Swapping residues in a minibinder for GPCPD1

The target is the CBM20 domain of human glycerophosphocholine phosphodiesterase GPCPD1.

Target sequence: MTPSQVAFEIRGTLLPGEVFAICGSCDALGNWNPQNAVALLPENDTGESMLWKATIVLSRGVSVQYRYFKGYFLEPKTIGGPCQVIVHKWETHLQPRSITPLESEIIIDDGQFGI

Starting minibinder: NIIVIIIILILLELGRFDTDQEFAVYVGKNGIVIHVLEPGEPPPLLPGYERVMIIPFSRMSRAELRRLRREYRRRHPRLYRRILRLLR

Structure prediction before any mutation:
């Protein structure tokens, strides 16, 4: 596997305590299973953060499809049970987003969370 | 099932979702997924999961929901507080 570090960036509106997550067609993106999706983290260096980011290692030259969803993740050690994922809303664009990473490091500005 | 009910009761208490929304609960090998659905929205297929239920809180009065919430909080106070802290 030839790696590519891909930084995914998105903006949007969330309920209190919600996060954005990315889910897609490869193992690193959970194979479309929300339980295995990657939660994004807010980028906040001035107290104003509308940007959410996750950096994920993908295979260079391999096409990947993905969508974002928003919701909550509750970890097993915190509640003493299996991992709980609450999917509030998926992006509903007709086509999933797509990327074929061609460089060792890439930043993908995906803009606004889409319905 | 106790954890799922408490999660949903807390989300409703905090005003994150409305009682006219439905919750589709999917139980898999490695955990549980809950999809929030708008009225009339079909629950999605989730391969590898058994869909256990759609929880239609819209068929309960607000008084019944408050009573149910108080009962679960009384019977499971530590779990309730832990989940509340995570969702607040």
């Amino acid at each position: 596997m030839t790696p590519s570090q891909v930084a995914f960036e998105i903006r949007g509106t969330l309920l209190p305590g919600e996060v954005f997550a990315i889910c897609g067609s490869c193992d690193a993106l959970g194979n479309w299973n929300p339980q295995n999706a990657v939660a994004l983290l807010p980028e906040n260096d001035t107290g104003e953060s509308m940007l959410w980011k996750a950096t994920i290692v993908l295979s260079r030259g391999v096409s990947v499809q993905y969508r974002y969803f928003k919701g909550y993740f509750l970890e097993p050690k915190t509640i003493g049970g299996p991992c709980q994922v609450i999917v509030h809303k998926w992006e509903t664009h007709l086509q999933p987003r797509s990327i074929t990473p061609l460089e060792s490091e890439i930043i993908i500005d995906d803009g606004q969370f889409g319905i | 099932n106790i954890i799922v009910i408490i999660i949903i009761l807390i989300l409703l208490e905090l005003g994150r979702f409305d009682t006219d929304q439905e919750f589709a609960v999917y139980v898999g090998k490695n955990g549980i997924v809950i999809h929030v659905l708008e009225p009339g929205e079909p629950p999605p297929l989730l391969p590898g999961y058994e869909r256990v239920m759609i929880i239609p809180f819209s068929r309960m009065s607000r008084a019944e929901l408050r009573r149910l919430r108080r009962e679960y909080r009384r019977r499971h106070p530590r779990l309730y507080r832990r989940i509340l802290r995570l969702l607040r």

Every structure and binding effect described here is a computer prediction, not a measurement.

What happens when the binder takes R16H, N30E and I32T together? R16 rests on target L15 and P16, N30 has a backbone hydrogen bond to target Q35, and I32 lies against target Q84. Computed binding holds level, so the starting design stays. H16 keeps its neighbours and bonds to target Y72, while T32 takes over the Q35 bond from position 30. Gains and losses may cancel.

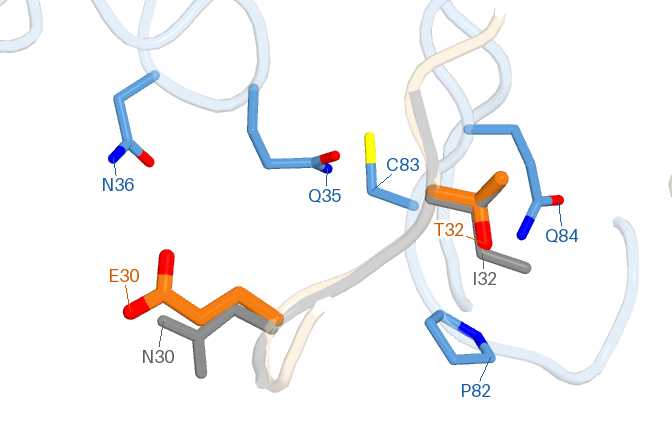
I32T and N30E near target Q35, N36 and Q84, with old side chains gray, new ones orange and target residues blue. Here and below, any dashes link polar atoms that lie close in one sampled model; only those that persist from model to model count as bonds in the text.

What about I32L, where the binder's strand pairs with the backbone of target C83 and V85? The design ranks lower. Leucine preserves both the pairing and the contact with target Q84, so the local contacts offer no explanation. A side chain branched close to the backbone may suit this strand better.

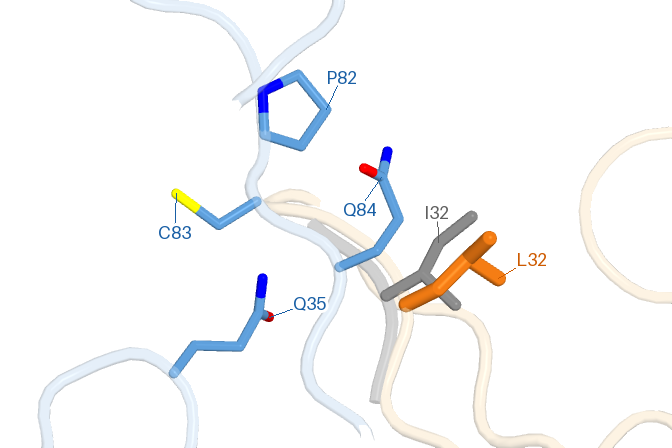
I32L beside target Q35, C83 and Q84.

And I32T alone, at that same spot against target Q84? Predicted affinity is about the same, and the swap is not kept. T32 gives up the Q84 contact but gains a backbone bond to target Q35. Threonine branches like isoleucine, which may be why it is tolerated.

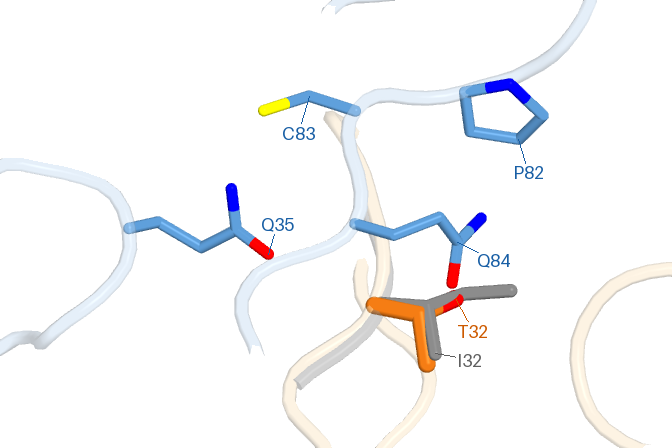
I32T beside target Q35, C83 and Q84.

How does I32T fare alongside L65I and R82E? Binder L65 has no lasting contact, while R82, in the third helix, touches target T78 and bonds to its backbone. This version is predicted to bind more tightly and becomes the best design so far. E82 lies along target P76, K77 and T78, bonding to the backbone of the latter two and to the T78 side chain. An acid plausibly suits the neighbourhood of that lysine better than arginine does, though this step does not isolate it.

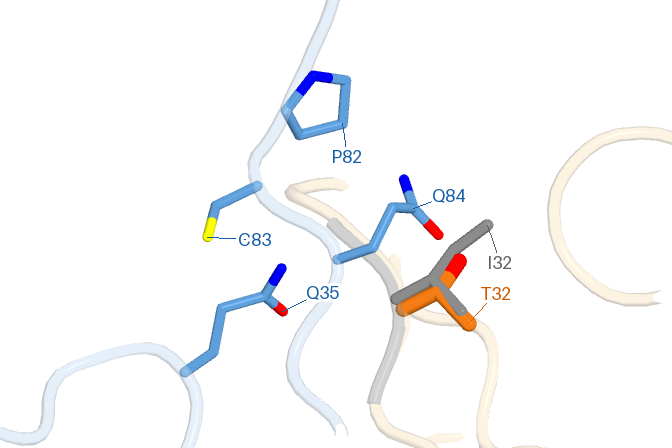
I32T with target Q35, P82, C83 and Q84.

What do R16A, T32I and H35N do? R16 bonds to target P16 and Y72, T32 pairs with target V85, and H35 touches target V87 and bonds to W90. Computed binding goes down sharply. No reliable bound arrangement emerges, so there are no new contacts to read. Since isoleucine served earlier at position 32, the other two swaps are likelier causes.

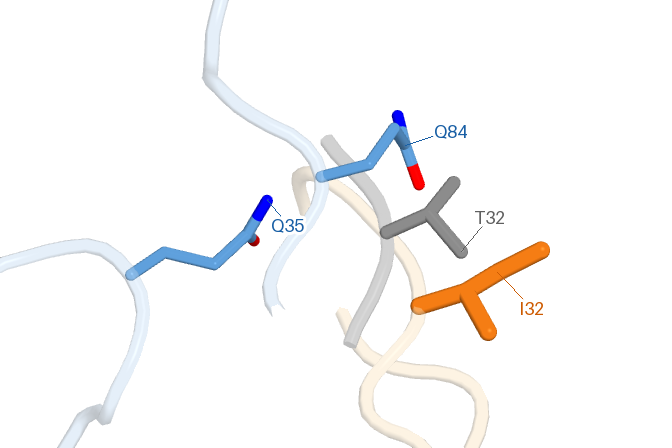
T32I near target Q35 and Q84.

What follows from I3L, R16Q and F17V? I3 touches target I79 and Q84, R16 sits by target P16, and F17 lies against target L15, Y72 and H88. The rank hardly moves, and nothing is adopted. L3 also reaches target P76, Q16 keeps the arginine's hydrogen bonds, and V17 only grazes target H88. A positive charge at position 16 seems dispensable.

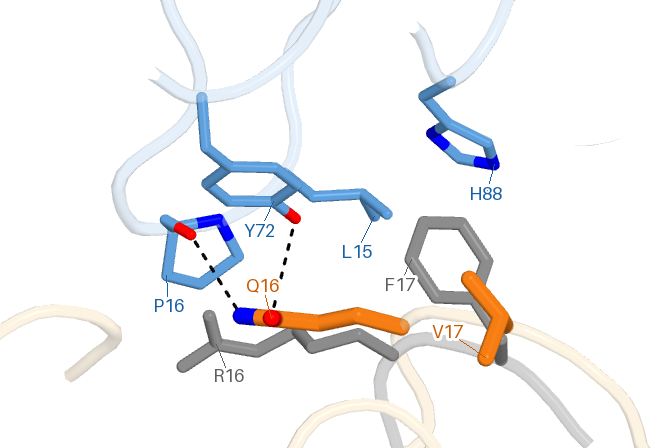
R16Q and F17V near target L15, P16, Y72 and H88.

What about R78Y, at a binder helix position that only brushes target T78? Predicted affinity decreases. The tyrosine is no better engaged, and nearby contacts with target P76, T78 and I79 are lost. The ring may shift how the helix sits.

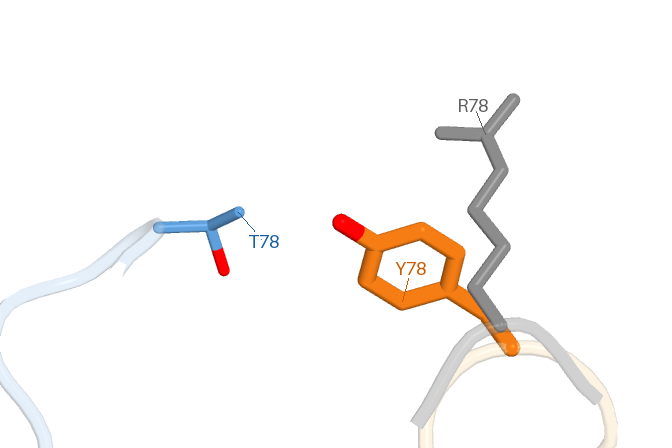
R78Y beside target T78.

How do L46Y, L86Q and R88Q play out? L46 rests on target P34, L86 skims target L74 and P76, and R88 has no regular partner. Computed binding goes up, and all three swaps join the best design so far. Y46 keeps P34 while touching and hydrogen bonding to target W90, which loses its bond to binder H35. Q86 settles on target L74 and bonds to target T78 and the E75 backbone, while Q88 makes little contact. Y46 and Q86 both combine packing with polar bonds, a likely benefit, but their shares cannot be separated.

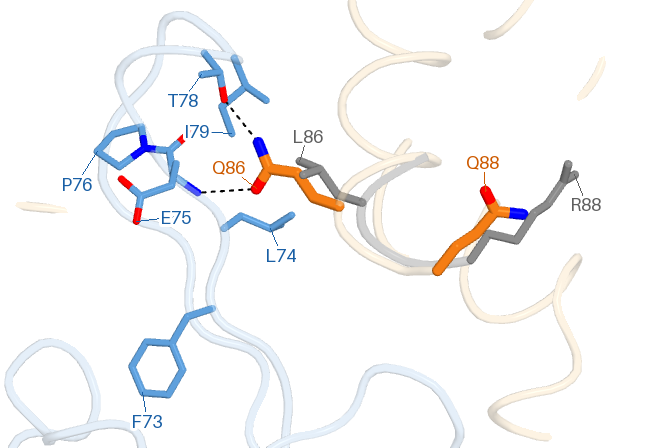
L86Q and R88Q, with target L74, E75, P76 and T78.

What comes of R16H, N30E and V33I? R16 bonds to target P16 and Y72, N30 bonds to target Q35, and V33 touches target P34 and Q35. The design ranks about the same and is set aside. H16 loses those hydrogen bonds, E30 bonds to target N33 and N36, and I33 reaches target V85, perhaps an even trade.

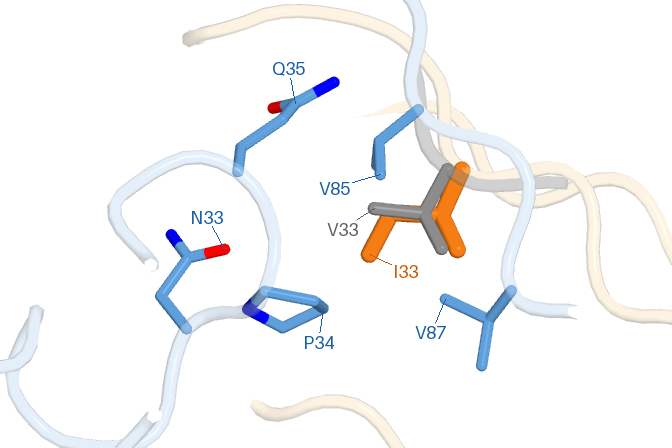
V33I among target P34, Q35, V85 and V87.

What if the swaps are V33E, H35L and L87V? V33 lies on target P34 and Q35, H35 on target V87, and L87 on target Y72 and L74. The binder is predicted to bind far more weakly and cannot be placed on the target with any certainty. A charge in a largely nonpolar spot, the loss of histidine and a shorter side chain at 87 could each contribute.

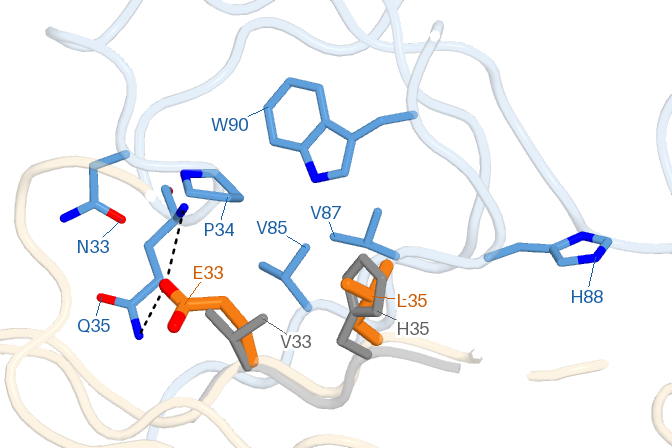
V33E and H35L near target P34, V85, V87 and W90.

What does H35E do alone, where histidine touches target V87? It ranks lower. Glutamate still touches V87, so the contacts do not explain the drop. A negative charge may sit poorly beside that valine and target W90.

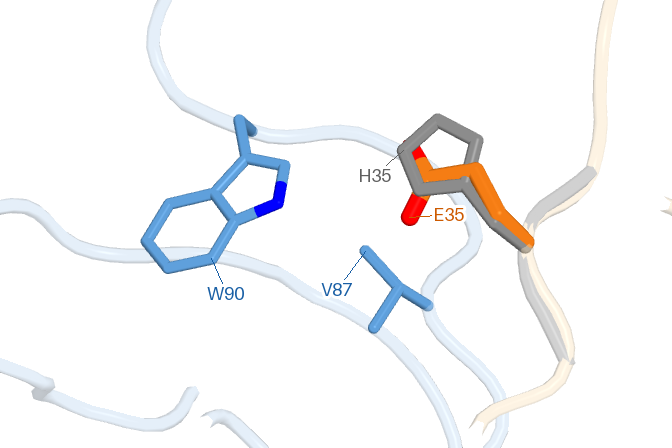
H35E beside target V87 and W90.

How about N30H, in the binder loop whose backbone bonds to target Q35? Computed binding is essentially unchanged, and N30 stays. H30 makes only glancing contact, and binder T32 picks up a bond to Q35, which may compensate.

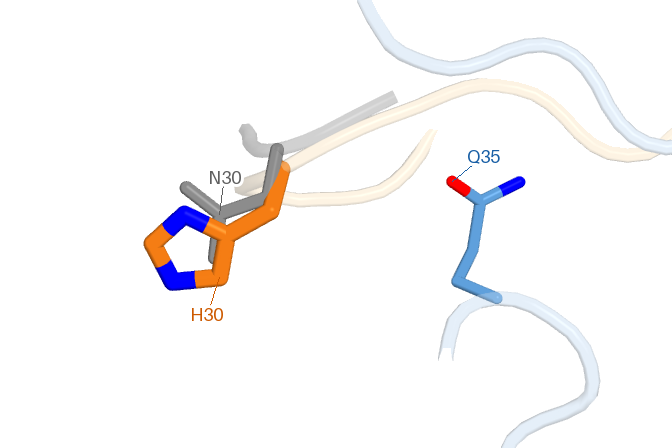
N30H beside target Q35.

What does F17V do by itself, replacing the ring against target L15, Y72 and H88? Predicted affinity holds steady, and F17 is retained. Valine makes no persistent contact, which suggests that the ring contributes less than its position implies.

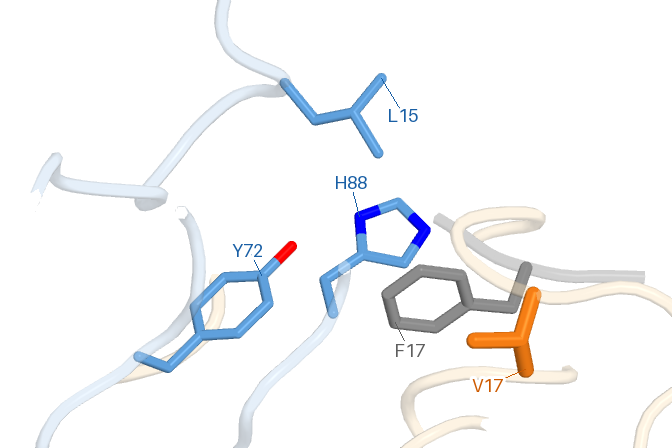
F17V near target L15, Y72 and H88.

Where do R16A, I34V and E82R lead? R16 bonds to target P16 and Y72, I34 lies on target I86, and E82 bonds to target T78 and touches I79. The design ranks far lower. A16 touches only target L15, V34 keeps its strand pairing and packing, and R82 loses the T78 bond and sits close to the positive target K77. Repulsion and lost hydrogen bonds are plausible causes, though no single swap can be blamed.

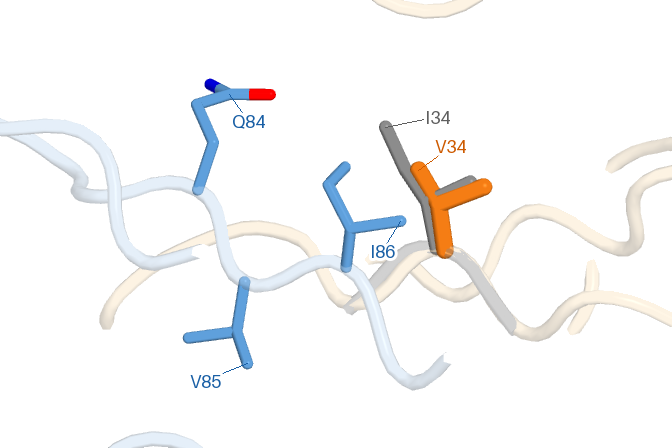
I34V beside target Q84, V85 and I86.

And V33I alone, where valine touches target P34 and Q35? Predicted affinity increases slightly, and the swap is kept. I33 spans target P34 and V85, probably filling the space a little better. The gain is small enough that companion swaps could have masked it earlier.

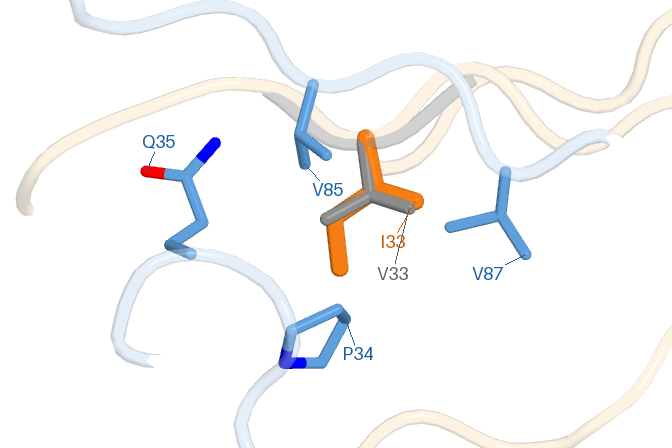
V33I beside target P34, Q35, V85 and V87.

The best design overall carries I32T, V33I, L46Y, L65I, R82E, L86Q and R88Q. It ranks far higher than the start, and its interface is confidently predicted.

Final sequence: NIIVIIIILILLELGRFDTDQEFAVYVGKNGTIIHVLEPGEPPPLYPGYERVMIIPFSRMSRAEIRRLRREYRRRHPRLYREILRQLQ

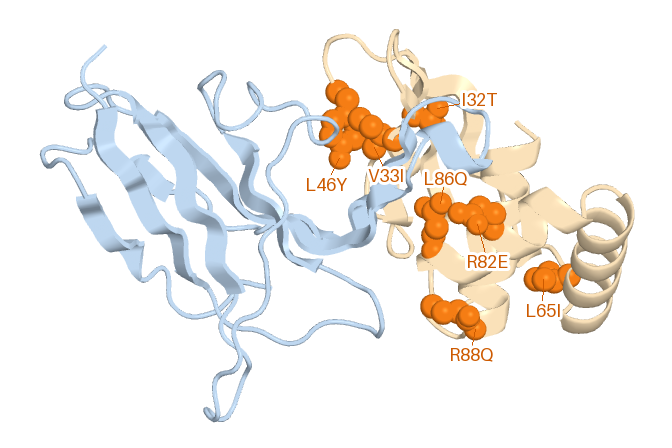
The final complex, with the target pale blue, the binder pale orange and side chains that differ from the start as orange spheres.

What does this target want from a binder? The predictions favor a strand at binder positions 32 to 36 paired with the backbone of target C83, V85 and V87, with threonine or isoleucine at 32, isoleucine at 33 and histidine at 35. Nonpolar binder residues I7, L11, I34 and L87 cover target Y72, L74 and I86, though none was tested alone. Combined swaps point to tyrosine at 46 for target W90, and to glutamate at 82 and glutamine at 86 for the region around target T78. Position 16 appears to suit a side chain capable of hydrogen bonding, while 17 and 30 tolerate the swaps tried.

The predictions disfavor leucine at 32, glutamate at 35 and tyrosine at 78. Alanine at 16, glutamate at 33, other replacements of H35 and a return to arginine at 82 also look risky, on evidence from combined swaps only.